Nanobody mutations at the surface of a DUF7660 protein

The surface this nanobody covers is built from helices and adjoining loops, with a mixture of charged, polar and aromatic side chains. It belongs to the target, a DUF7660 domain-containing protein from Actinomycetes. All structures and binding effects here are model predictions, so experiments might show something different.

Target sequence: MELEDRAGNVRTRQDLAELLGLLAQDCAQHGDEWENPTLERYLEAMAAWVASMASLYRNRGQEPPESPSWELCARMLLAARNYE

Starting nanobody sequence: QVQLQESGGGLVQAGGSLRLSCTASGRRLSRYLIGWFRQAPGKEREFVATVLMSDGSTDYADSVKGRFTISRDNAKNTVYLQMNSLKPEDTAVYYCAAAHRRPTRSIEAFYYWGQGTQVTVSS

The predicted pose of the binder on its target:
């Protein structure tokens, strides 16, 4: 299962912790495939994604979530790898 | 930022063909996975096809395999969707989208979207 597919299964803090571990492994093993593999670039991308989140959801035909969730945290963390 | 613009939509009779184009500005597409998605009225947006711009590898939804062909022209920063043997159920707004160059069908991985082009297939 691709990391992108796992975000929908993140319902609890334990699910998020597991995802973070997989993300750390992916960075170590496949970080050259990430657009933003350094801490500074990753955090900048995350900030940009969060700032633009409503538009990103609407641009793909979805409504943005109204409140934070463990799933939303997972989607943010995954997006920050490659969001420019 | 990548800006994407679709063109080539229209009205066509069942069995006919259309060729959609997606042209990018702002950045070269060579580092991206480019996809076509479509959305029929009252339905969720669905995957149609992707091409990885770096090596040309493709993926297709089962409903269009054998009828649609996605191709690229890196020199023109453009991706095409050739749609043959069109059926009324292909009627939808077709959207071009871009993701980082890692093959995927997951809509959430596509961060850049065009405005869409309408395709209508009459019986």
């Amino acid at each position: 299962m691709e990391l992108e597919d796992r975000a929908g299964n993140v319902r609890t803090r334990q699910d998020l912790a597991e995802l973070l571990g997989l993300l750390a492994q992916d960075c170590a093993q496949h970080g050259d495939e990430w657009e933003n593999p350094t801490l500074e670039r990753y955090l900048e991308a995350m900030a940009a994604w969060v700032a633009s989140m409503a538009s990103l959801y609407r641009n793909r035909g979805q409504e943005p979530p109204e409140s934070p969730s463990w799933e939303l945290c997972a989607r943010m963390l995954l997006a920050a790898r490659n969001y420019e | 930022q990548v800006q994407l613009q679709e063109s080539g939509g229209g009205l066509v009779q069942a069995g006919g063909s259309l060729r959609l184009s997606c042209t990018a500005s702002g950045r070269r597409l060579s580092r991206y996975l480019i996809g076509w998605f479509r959305q029929a009225p009252g339905k969720e947006r669905e995957f149609v096809a992707t091409v990885l711009m770096s090596d040309g590898s493709t993926d297709y939804a089962d409903s269009v395999k054998g009828r649609f062909t996605i191709s690229r022209d890196n020199a023109k920063n453009t991706v095409y969707l050739q749609m043959n043997s069109l059926k009324p159920e292909d009627t939808a707004v077709y959207y071009c989208a871009a993701a980082h160059r890692r093959p995927t069908r997951s809509i959430e991985a596509f961060y850049y979207w065009g405005q869409g082009t309408q395709v209508t297939v009459s019986s």

Residues are numbered sequentially along each chain, without an antibody numbering scheme. Every mutation is in the binder, whose three variable loops are CDR1, CDR2 and CDR3. Each mutant is made from, and compared with, the baseline: the best design so far.

1. Problem: Does changing glutamate 108 to phenylalanine in CDR3 make this nanobody a better binder? Solution: Yes, a far better one in the prediction. The starting design cannot be placed reliably on the target, whereas the mutant settles with Phe108 against target Tyr57, Arg60, Gln62 and Arg75. An aromatic ring plausibly suits this patch because tyrosine and arginine offer flat faces and hydrocarbon surface. This mutant becomes the baseline.

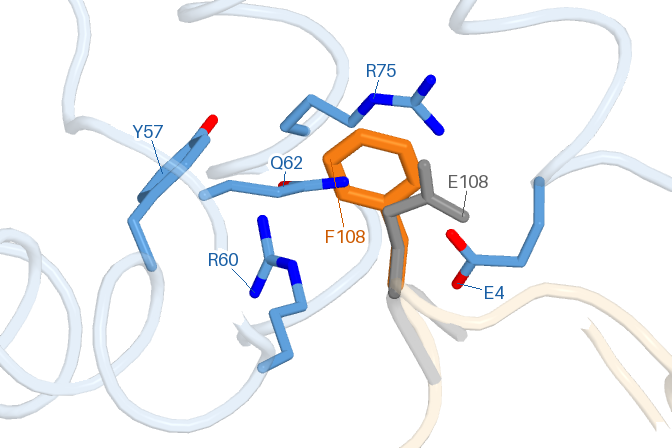
Glutamate 108 to phenylalanine, with the old side chain gray, the new one orange, and target residues, including Tyr57, Arg60, Gln62 and Arg75, blue. The close-ups each come from a single predicted structure, whose polar contacts are dashed; the text counts only contacts that most of the models share.

2. Problem: What is histidine 100 to threonine in CDR3 likely to do to binding? Solution: Likely nothing, the model says. Both side chains rest against target Glu35 and Asn82, and threonine adds a hydrogen bond to the latter. Binder Arg101 gains a salt bridge to target Glu35 while binder Arg27 loses one to target Glu84, so gains and losses may cancel. The baseline keeps His100.

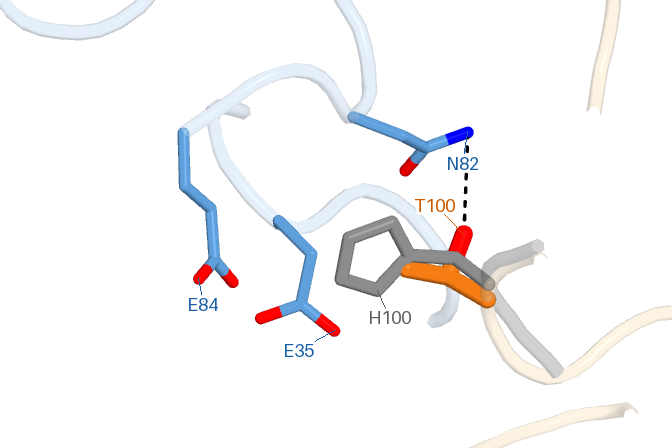
Histidine 100 to threonine, with target Glu35, Asn82 and Glu84.

3. Problem: Would combining tyrosine 32 to histidine in CDR1 with arginine 102 to leucine, proline 103 to arginine and tyrosine 111 to lysine in CDR3 hurt the binder's grip? Solution: Yes, predicted binding is far weaker, and no reliable pose remains. In the baseline, Arg102 forms salt bridges with target Asp26 and Glu33, while Tyr111 lies against target Ala79, Asn82 and Tyr83. Removing the former charge or adding one at the latter site could be costly, but neither is tested alone. All four mutations are dropped.

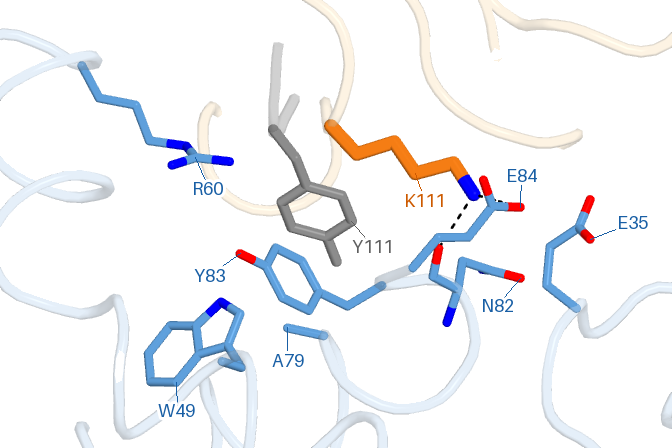
Tyrosine 111 to lysine, with target residues including Trp49, Ala79, Asn82 and Tyr83.

4. Problem: Do arginine 101 to serine, proline 103 to phenylalanine, arginine 105 to alanine and tyrosine 111 to asparagine, all in CDR3, make the association less stable? Solution: Yes, the modelled association is less stable. Phe103 gains packing against target Glu2, but Asn111 keeps only target Tyr83 among the tyrosine's partners, and binder Arg102 loses its bridge to target Asp26. New contacts from binder Gln1 and Arg28 apparently do not compensate. No single mutation can be blamed, and the baseline stands.

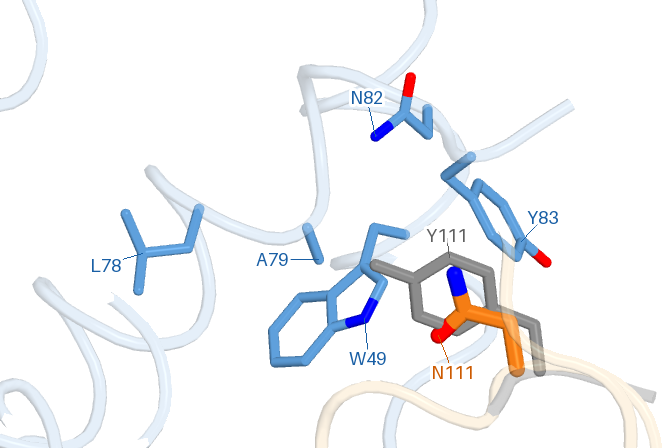
Tyrosine 111 to asparagine, with target Trp49, Leu78, Ala79, Asn82 and Tyr83.

5. Problem: Does arginine 27 to valine in CDR1 impair binding? Solution: No, predicted binding is left about intact. Arg27 forms a salt bridge with target Glu84, whereas valine makes no lasting contact, so that bridge seems dispensable in this baseline. With nothing gained, Arg27 stays.

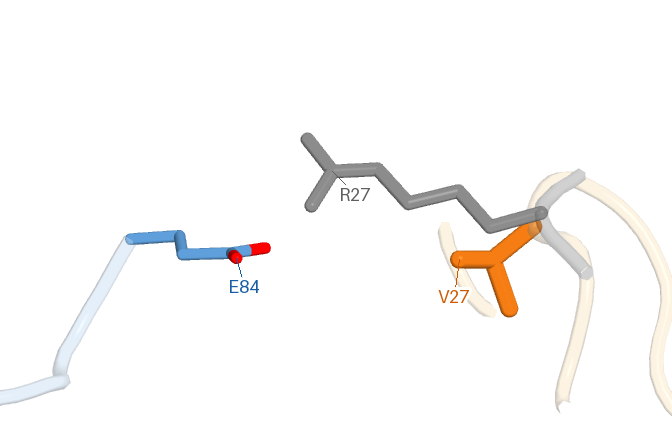
Arginine 27 to valine, with target Glu84.

6. Problem: Does tyrosine 111 to methionine in CDR3 make a better binder? Solution: Yes, it is predicted to. Methionine keeps the packing against target Ala79 and Tyr83 and gives up target Asn82. A flexible, nonpolar chain may fit here more comfortably than a rigid ring, although the contacts alone do not explain the gain. Met111 joins the baseline.

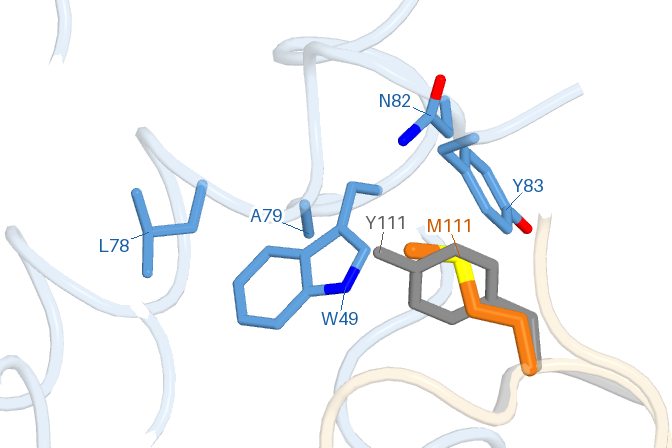
Tyrosine 111 to methionine, with target Trp49, Leu78, Ala79, Asn82 and Tyr83.

7. Problem: What is arginine 31 to phenylalanine in CDR1 likely to do to binding? Solution: Likely diminish it, according to the prediction. Arg31 pairs with target Glu35, while phenylalanine finds no steady partner. An uncharged ring cannot replace a salt bridge, which may account for the loss. The baseline keeps Arg31.

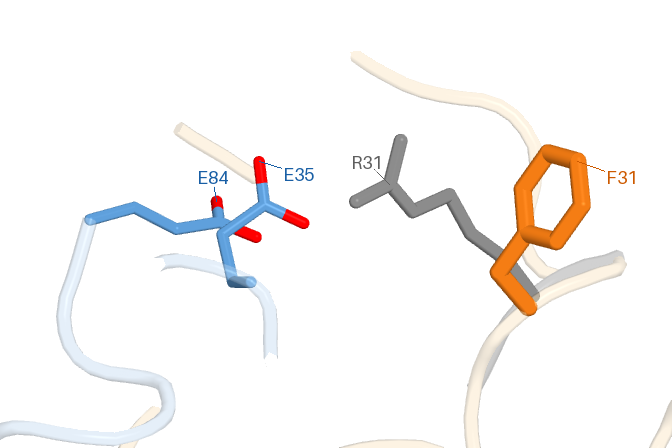
Arginine 31 to phenylalanine, with target Glu35 and Glu84.

8. Problem: Would arginine 27 to lysine in CDR1, together with histidine 100 to proline in CDR3, hurt the binder's grip? Solution: Yes, the pair is expected to weaken binding. Lys27 makes a salt bridge to target Glu84 that Arg27 lacks in the current baseline. Pro100, however, keeps only target Asn82, losing histidine's packing on target Glu35 and its hydrogen bond to the backbone of target Glu33. Proline looks the likelier cause, though it is not isolated. Neither mutation is kept.

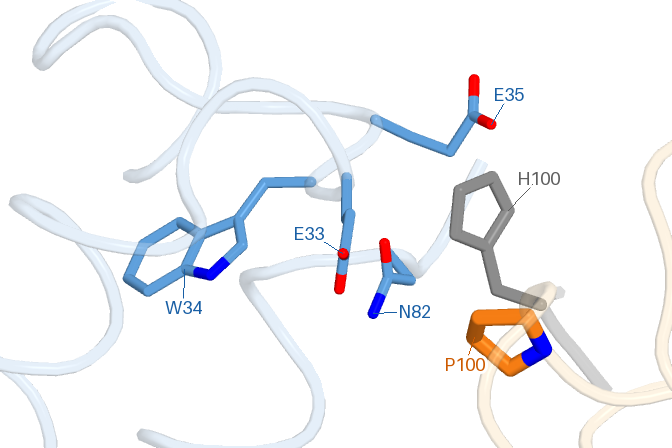
Histidine 100 to proline, with target Glu33, Trp34, Glu35 and Asn82.

9. Problem: Does arginine 31 to histidine in CDR1, with histidine 100 to leucine, arginine 105 to serine and alanine 109 to valine in CDR3, make the association less stable? Solution: Yes, far less stable in the model, which finds no dependable placement. Leucine cannot reproduce His100's side-chain hydrogen bond, and histidine is a poor substitute for Arg31's charge beside target Glu35. Valine might also crowd target Glu4, where Ala109 sits. These possibilities cannot be separated, and the baseline stands.

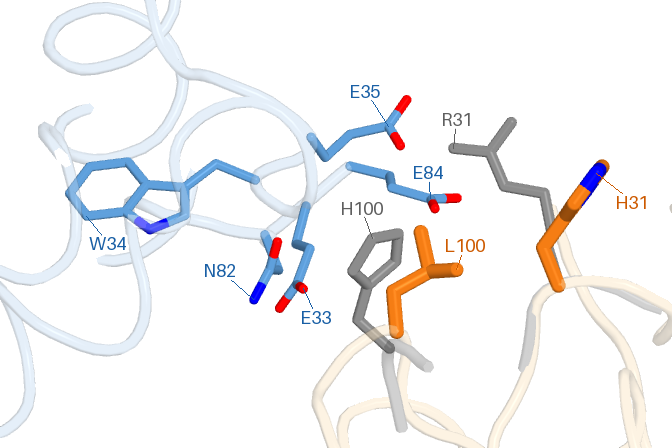
Histidine 100 to leucine and arginine 31 to histidine, overlaid on the baseline pose, with target Glu33, Trp34, Glu35, Asn82 and Glu84.

10. Problem: Do tyrosine 32 to arginine in CDR1 and methionine 53 to tryptophan in CDR2 impair binding? Solution: No, they improve predicted binding. Binder position 32 trades a hydrogen bond to target Glu84 for a salt bridge, while position 53 has no lasting contact before or after. Binder Arg101 also gains a hydrogen bond to the backbone of target Asp32, and binder Arg102 settles against target Glu33. The charge pair is a plausible explanation, but an indirect effect of tryptophan remains possible. Both mutations enter the baseline.

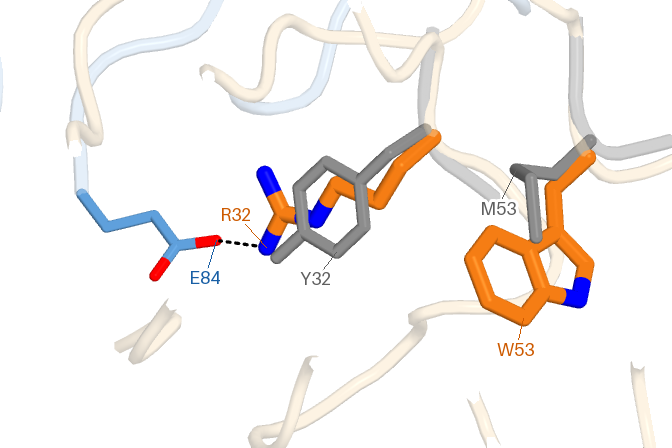
Tyrosine 32 to arginine and methionine 53 to tryptophan, with target Glu84.

11. Problem: Does isoleucine 107 to alanine in CDR3 make a better binder? Solution: No, a far worse one by prediction. Isoleucine leans on target Arg60, which alanine scarcely reaches. Neighboring Phe108 also loses target Gln62, although binder Met111 picks up target Trp49. The bulk of Ile107 probably both covers the arginine and supports the adjacent ring. Ile107 stays.

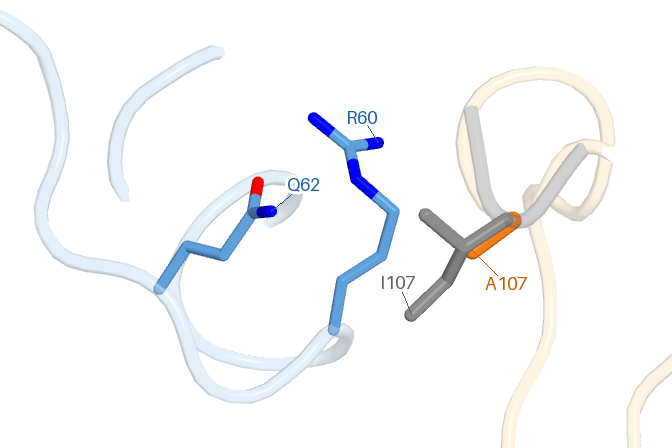
Isoleucine 107 to alanine, with target Arg60 and Gln62.

12. Problem: What is proline 103 to serine in CDR3 likely to do to binding? Solution: The model expects it to diminish binding. Either residue only grazes target Glu2, so direct contact explains little. Binder Arg102 loses its packing against target Glu33, which suggests a shift in the loop. The baseline keeps Pro103.

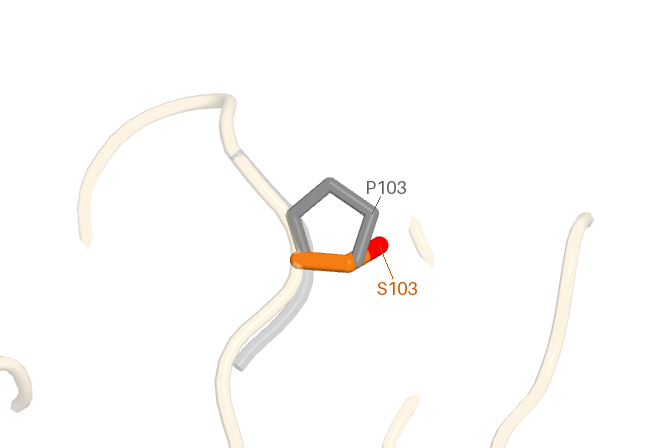
Proline 103 to serine, with no target residue close enough to be drawn.

13. Problem: Would arginine 32 to phenylalanine in CDR1, plus arginine 105 to asparagine, isoleucine 107 to asparagine and tyrosine 112 to aspartate in CDR3, hurt the binder's grip? Solution: Yes, computed binding weakens greatly, leaving no trustworthy pose. The mutant removes Arg32, which bridges to target Glu84, and Ile107, which covers target Arg60. It also makes the binder more negative opposite a largely acidic surface. Any of these could contribute, and none of the mutations is kept.

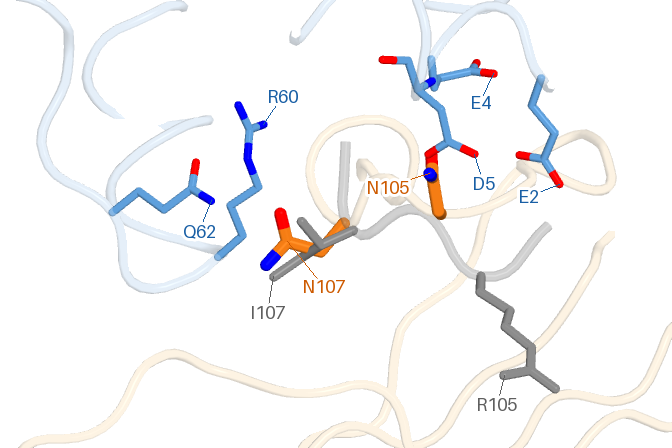
Isoleucine 107 to asparagine and arginine 105 to asparagine, overlaid on the baseline pose, with target Glu2, Glu4, Asp5, Arg60 and Gln62.

14. Problem: Does arginine 31 to lysine in CDR1 make the association less stable? Solution: No, predicted stability is about the same. In this baseline Arg31 no longer holds a steady target contact, and lysine, which preserves the charge, makes none either. Binder Arg101 loses its bond to the backbone of target Asp32 at no evident cost. The baseline is unchanged.

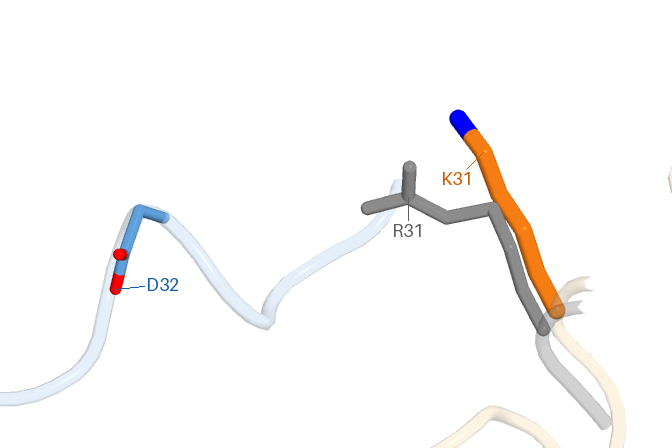
Arginine 31 to lysine, with target Asp32.

15. Problem: Do proline 103 to alanine and phenylalanine 108 to tyrosine, both in CDR3, impair binding? Solution: Yes, modelled binding is impaired. Tyrosine keeps phenylalanine's packing partners, while alanine loses proline's faint contact with target Glu2. Nearby, binder Arg101 lets go of target Asp32 and Glu33, binder Thr104 exchanges its hydrogen bond to target Glu2 for packing, and binder Arg102 gains target His30. The lost hydrogen bonds may matter, but neither mutation can be singled out. The baseline stands.

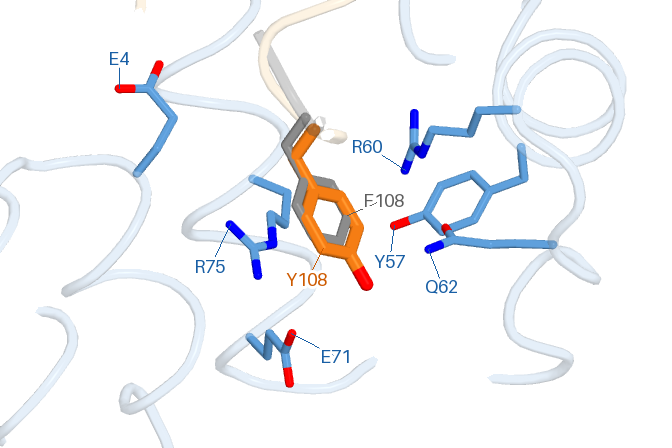
Phenylalanine 108 to tyrosine, with target residues including Tyr57, Arg60, Gln62 and Arg75.

16. Problem: Does phenylalanine 108 to glutamate, restoring the starting CDR3 residue, make a better binder? Solution: No, it is predicted to make a far worse one. Glutamate forms a salt bridge with target Arg75 and still touches target Arg60, but it loses target Tyr57 and Gln62. As the first mutant also suggests, broad aromatic packing seems worth more here than a complementary charge. Phe108 stays.

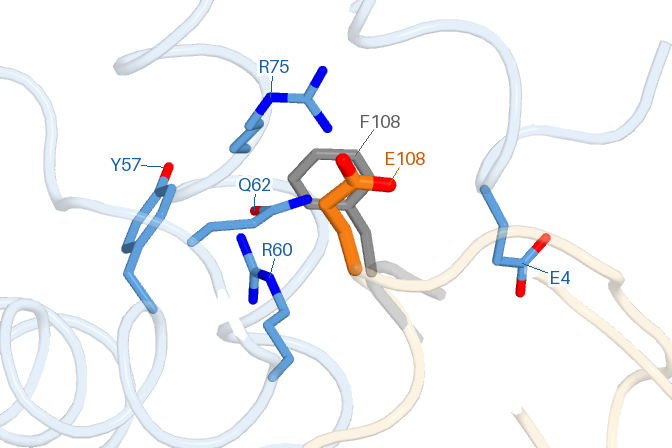
Phenylalanine 108 to glutamate, with target Glu4, Tyr57, Arg60, Gln62 and Arg75.

17. Problem: What is arginine 27 to threonine in CDR1 likely to do to binding? Solution: Likely diminish it, the model predicts. Arg27 bridges to target Glu84 in this baseline, and threonine has no stable contact. Valine loses the same bridge harmlessly in mutant 5, so the cause may lie in the accompanying changes: binder Arg28 loses its bridge to target Glu35, and binder Arg101 and Arg102 stop packing against target Glu33. Arg27 stays.

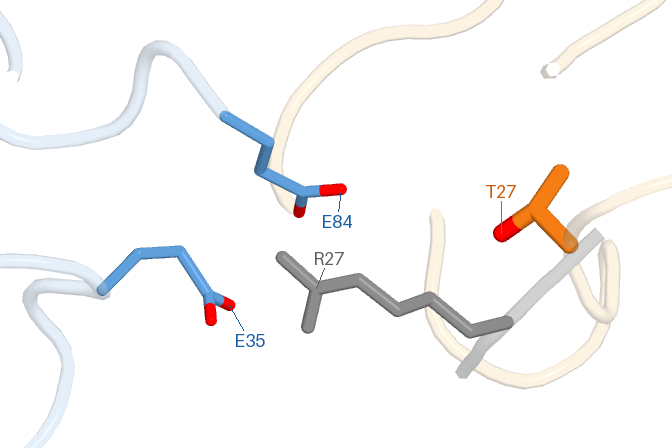
Arginine 27 to threonine, with target Glu35 and Glu84.

18. Problem: Would proline 103 to alanine, serine 106 to asparagine, phenylalanine 108 to tyrosine and tyrosine 112 to asparagine, all in CDR3, hurt the binder's grip? Solution: No, they are predicted to improve it. Asn106 keeps serine's packing against target Glu4 and adds a hydrogen bond to target Asp5. Tyr108 lies against target Tyr57, Arg60 and Arg75 and hydrogen-bonds to target Gln62, while Ala103 and Asn112 make no lasting contact. This design differs from mutant 15 only by the two asparagines, so one or both turn a loss into a gain, with the contacts pointing toward Asn106. All four mutations enter the baseline.

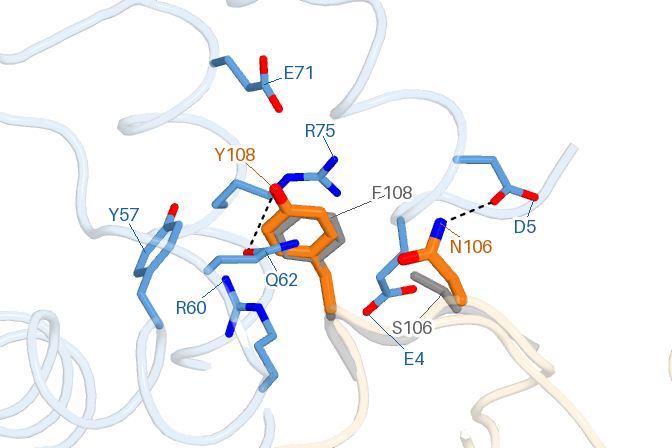
Phenylalanine 108 to tyrosine and serine 106 to asparagine, with target residues including Glu4, Asp5, Tyr57, Arg60, Gln62 and Arg75.

19. Problem: Does asparagine 106 to aspartate in CDR3 make the association less stable? Solution: Yes, the computed association is far less stable. Aspartate has nearly the same shape, but it replaces a hydrogen-bond donor with a negative charge beside target Asp5. Repulsion probably outweighs its new salt bridge to target Arg75. Binder Ala109 and Arg102 also lose their packing against target Glu4 and His30, respectively. Asn106 stays.

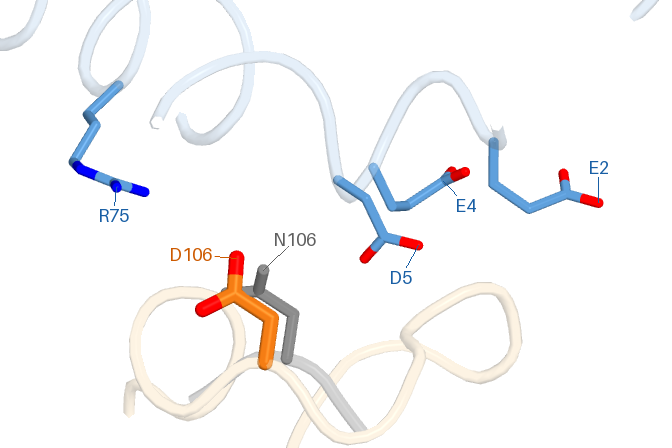
Asparagine 106 to aspartate, with target Glu2, Glu4, Asp5 and Arg75.

The best design overall is mutant 18, which has a confidently modelled interface and far better predicted binding than the start. It carries Arg32, Trp53, Ala103, Asn106, Tyr108, Met111 and Asn112.

Final sequence: QVQLQESGGGLVQAGGSLRLSCTASGRRLSRRLIGWFRQAPGKEREFVATVLWSDGSTDYADSVKGRFTISRDNAKNTVYLQMNSLKPEDTAVYYCAAAHRRATRNIYAFMNWGQGTQVTVSS

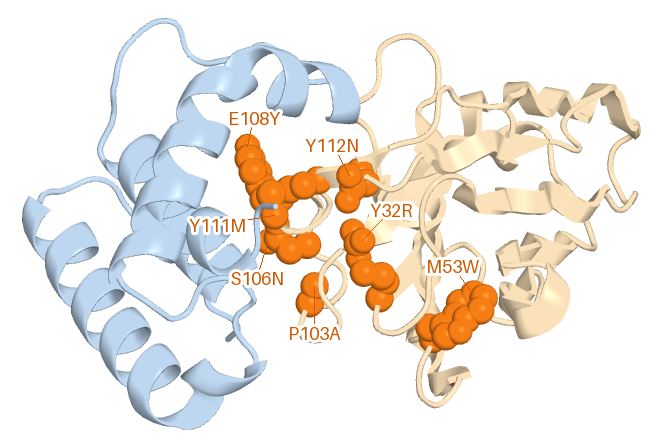
The whole final complex, with the target pale blue, the binder pale orange, and side chains that differ from the start as orange spheres.

The predictions favor an interface carried mainly by CDR3. Its core is an aromatic ring at binder position 108, against target Tyr57, Arg60 and Arg75, beside a bulky nonpolar residue at 107. The binder's framework residues Arg45 and Trp113 also engage target Asn59 and Arg60, though neither is tested by mutation. Around this core, the predictions favor a neutral hydrogen-bond donor at 106 facing target Asp5, methionine at 111 against target Tyr83, and histidine or threonine at 100 near target Glu35 and Asn82. Binder Arg102 pairs with target Asp26, while binder Thr104 and Ala109 meet target Glu2 and Glu4. Positive charge in CDR1 appears useful, although its salt bridges come and go between baselines.

The predictions disfavor shrinking position 107 to alanine and placing an acidic residue at 106 or 108. At both of the latter positions, a new salt bridge to target Arg75 comes with far weaker predicted binding, so a charge pair has to be weighed against the packing it displaces and the like charges nearby.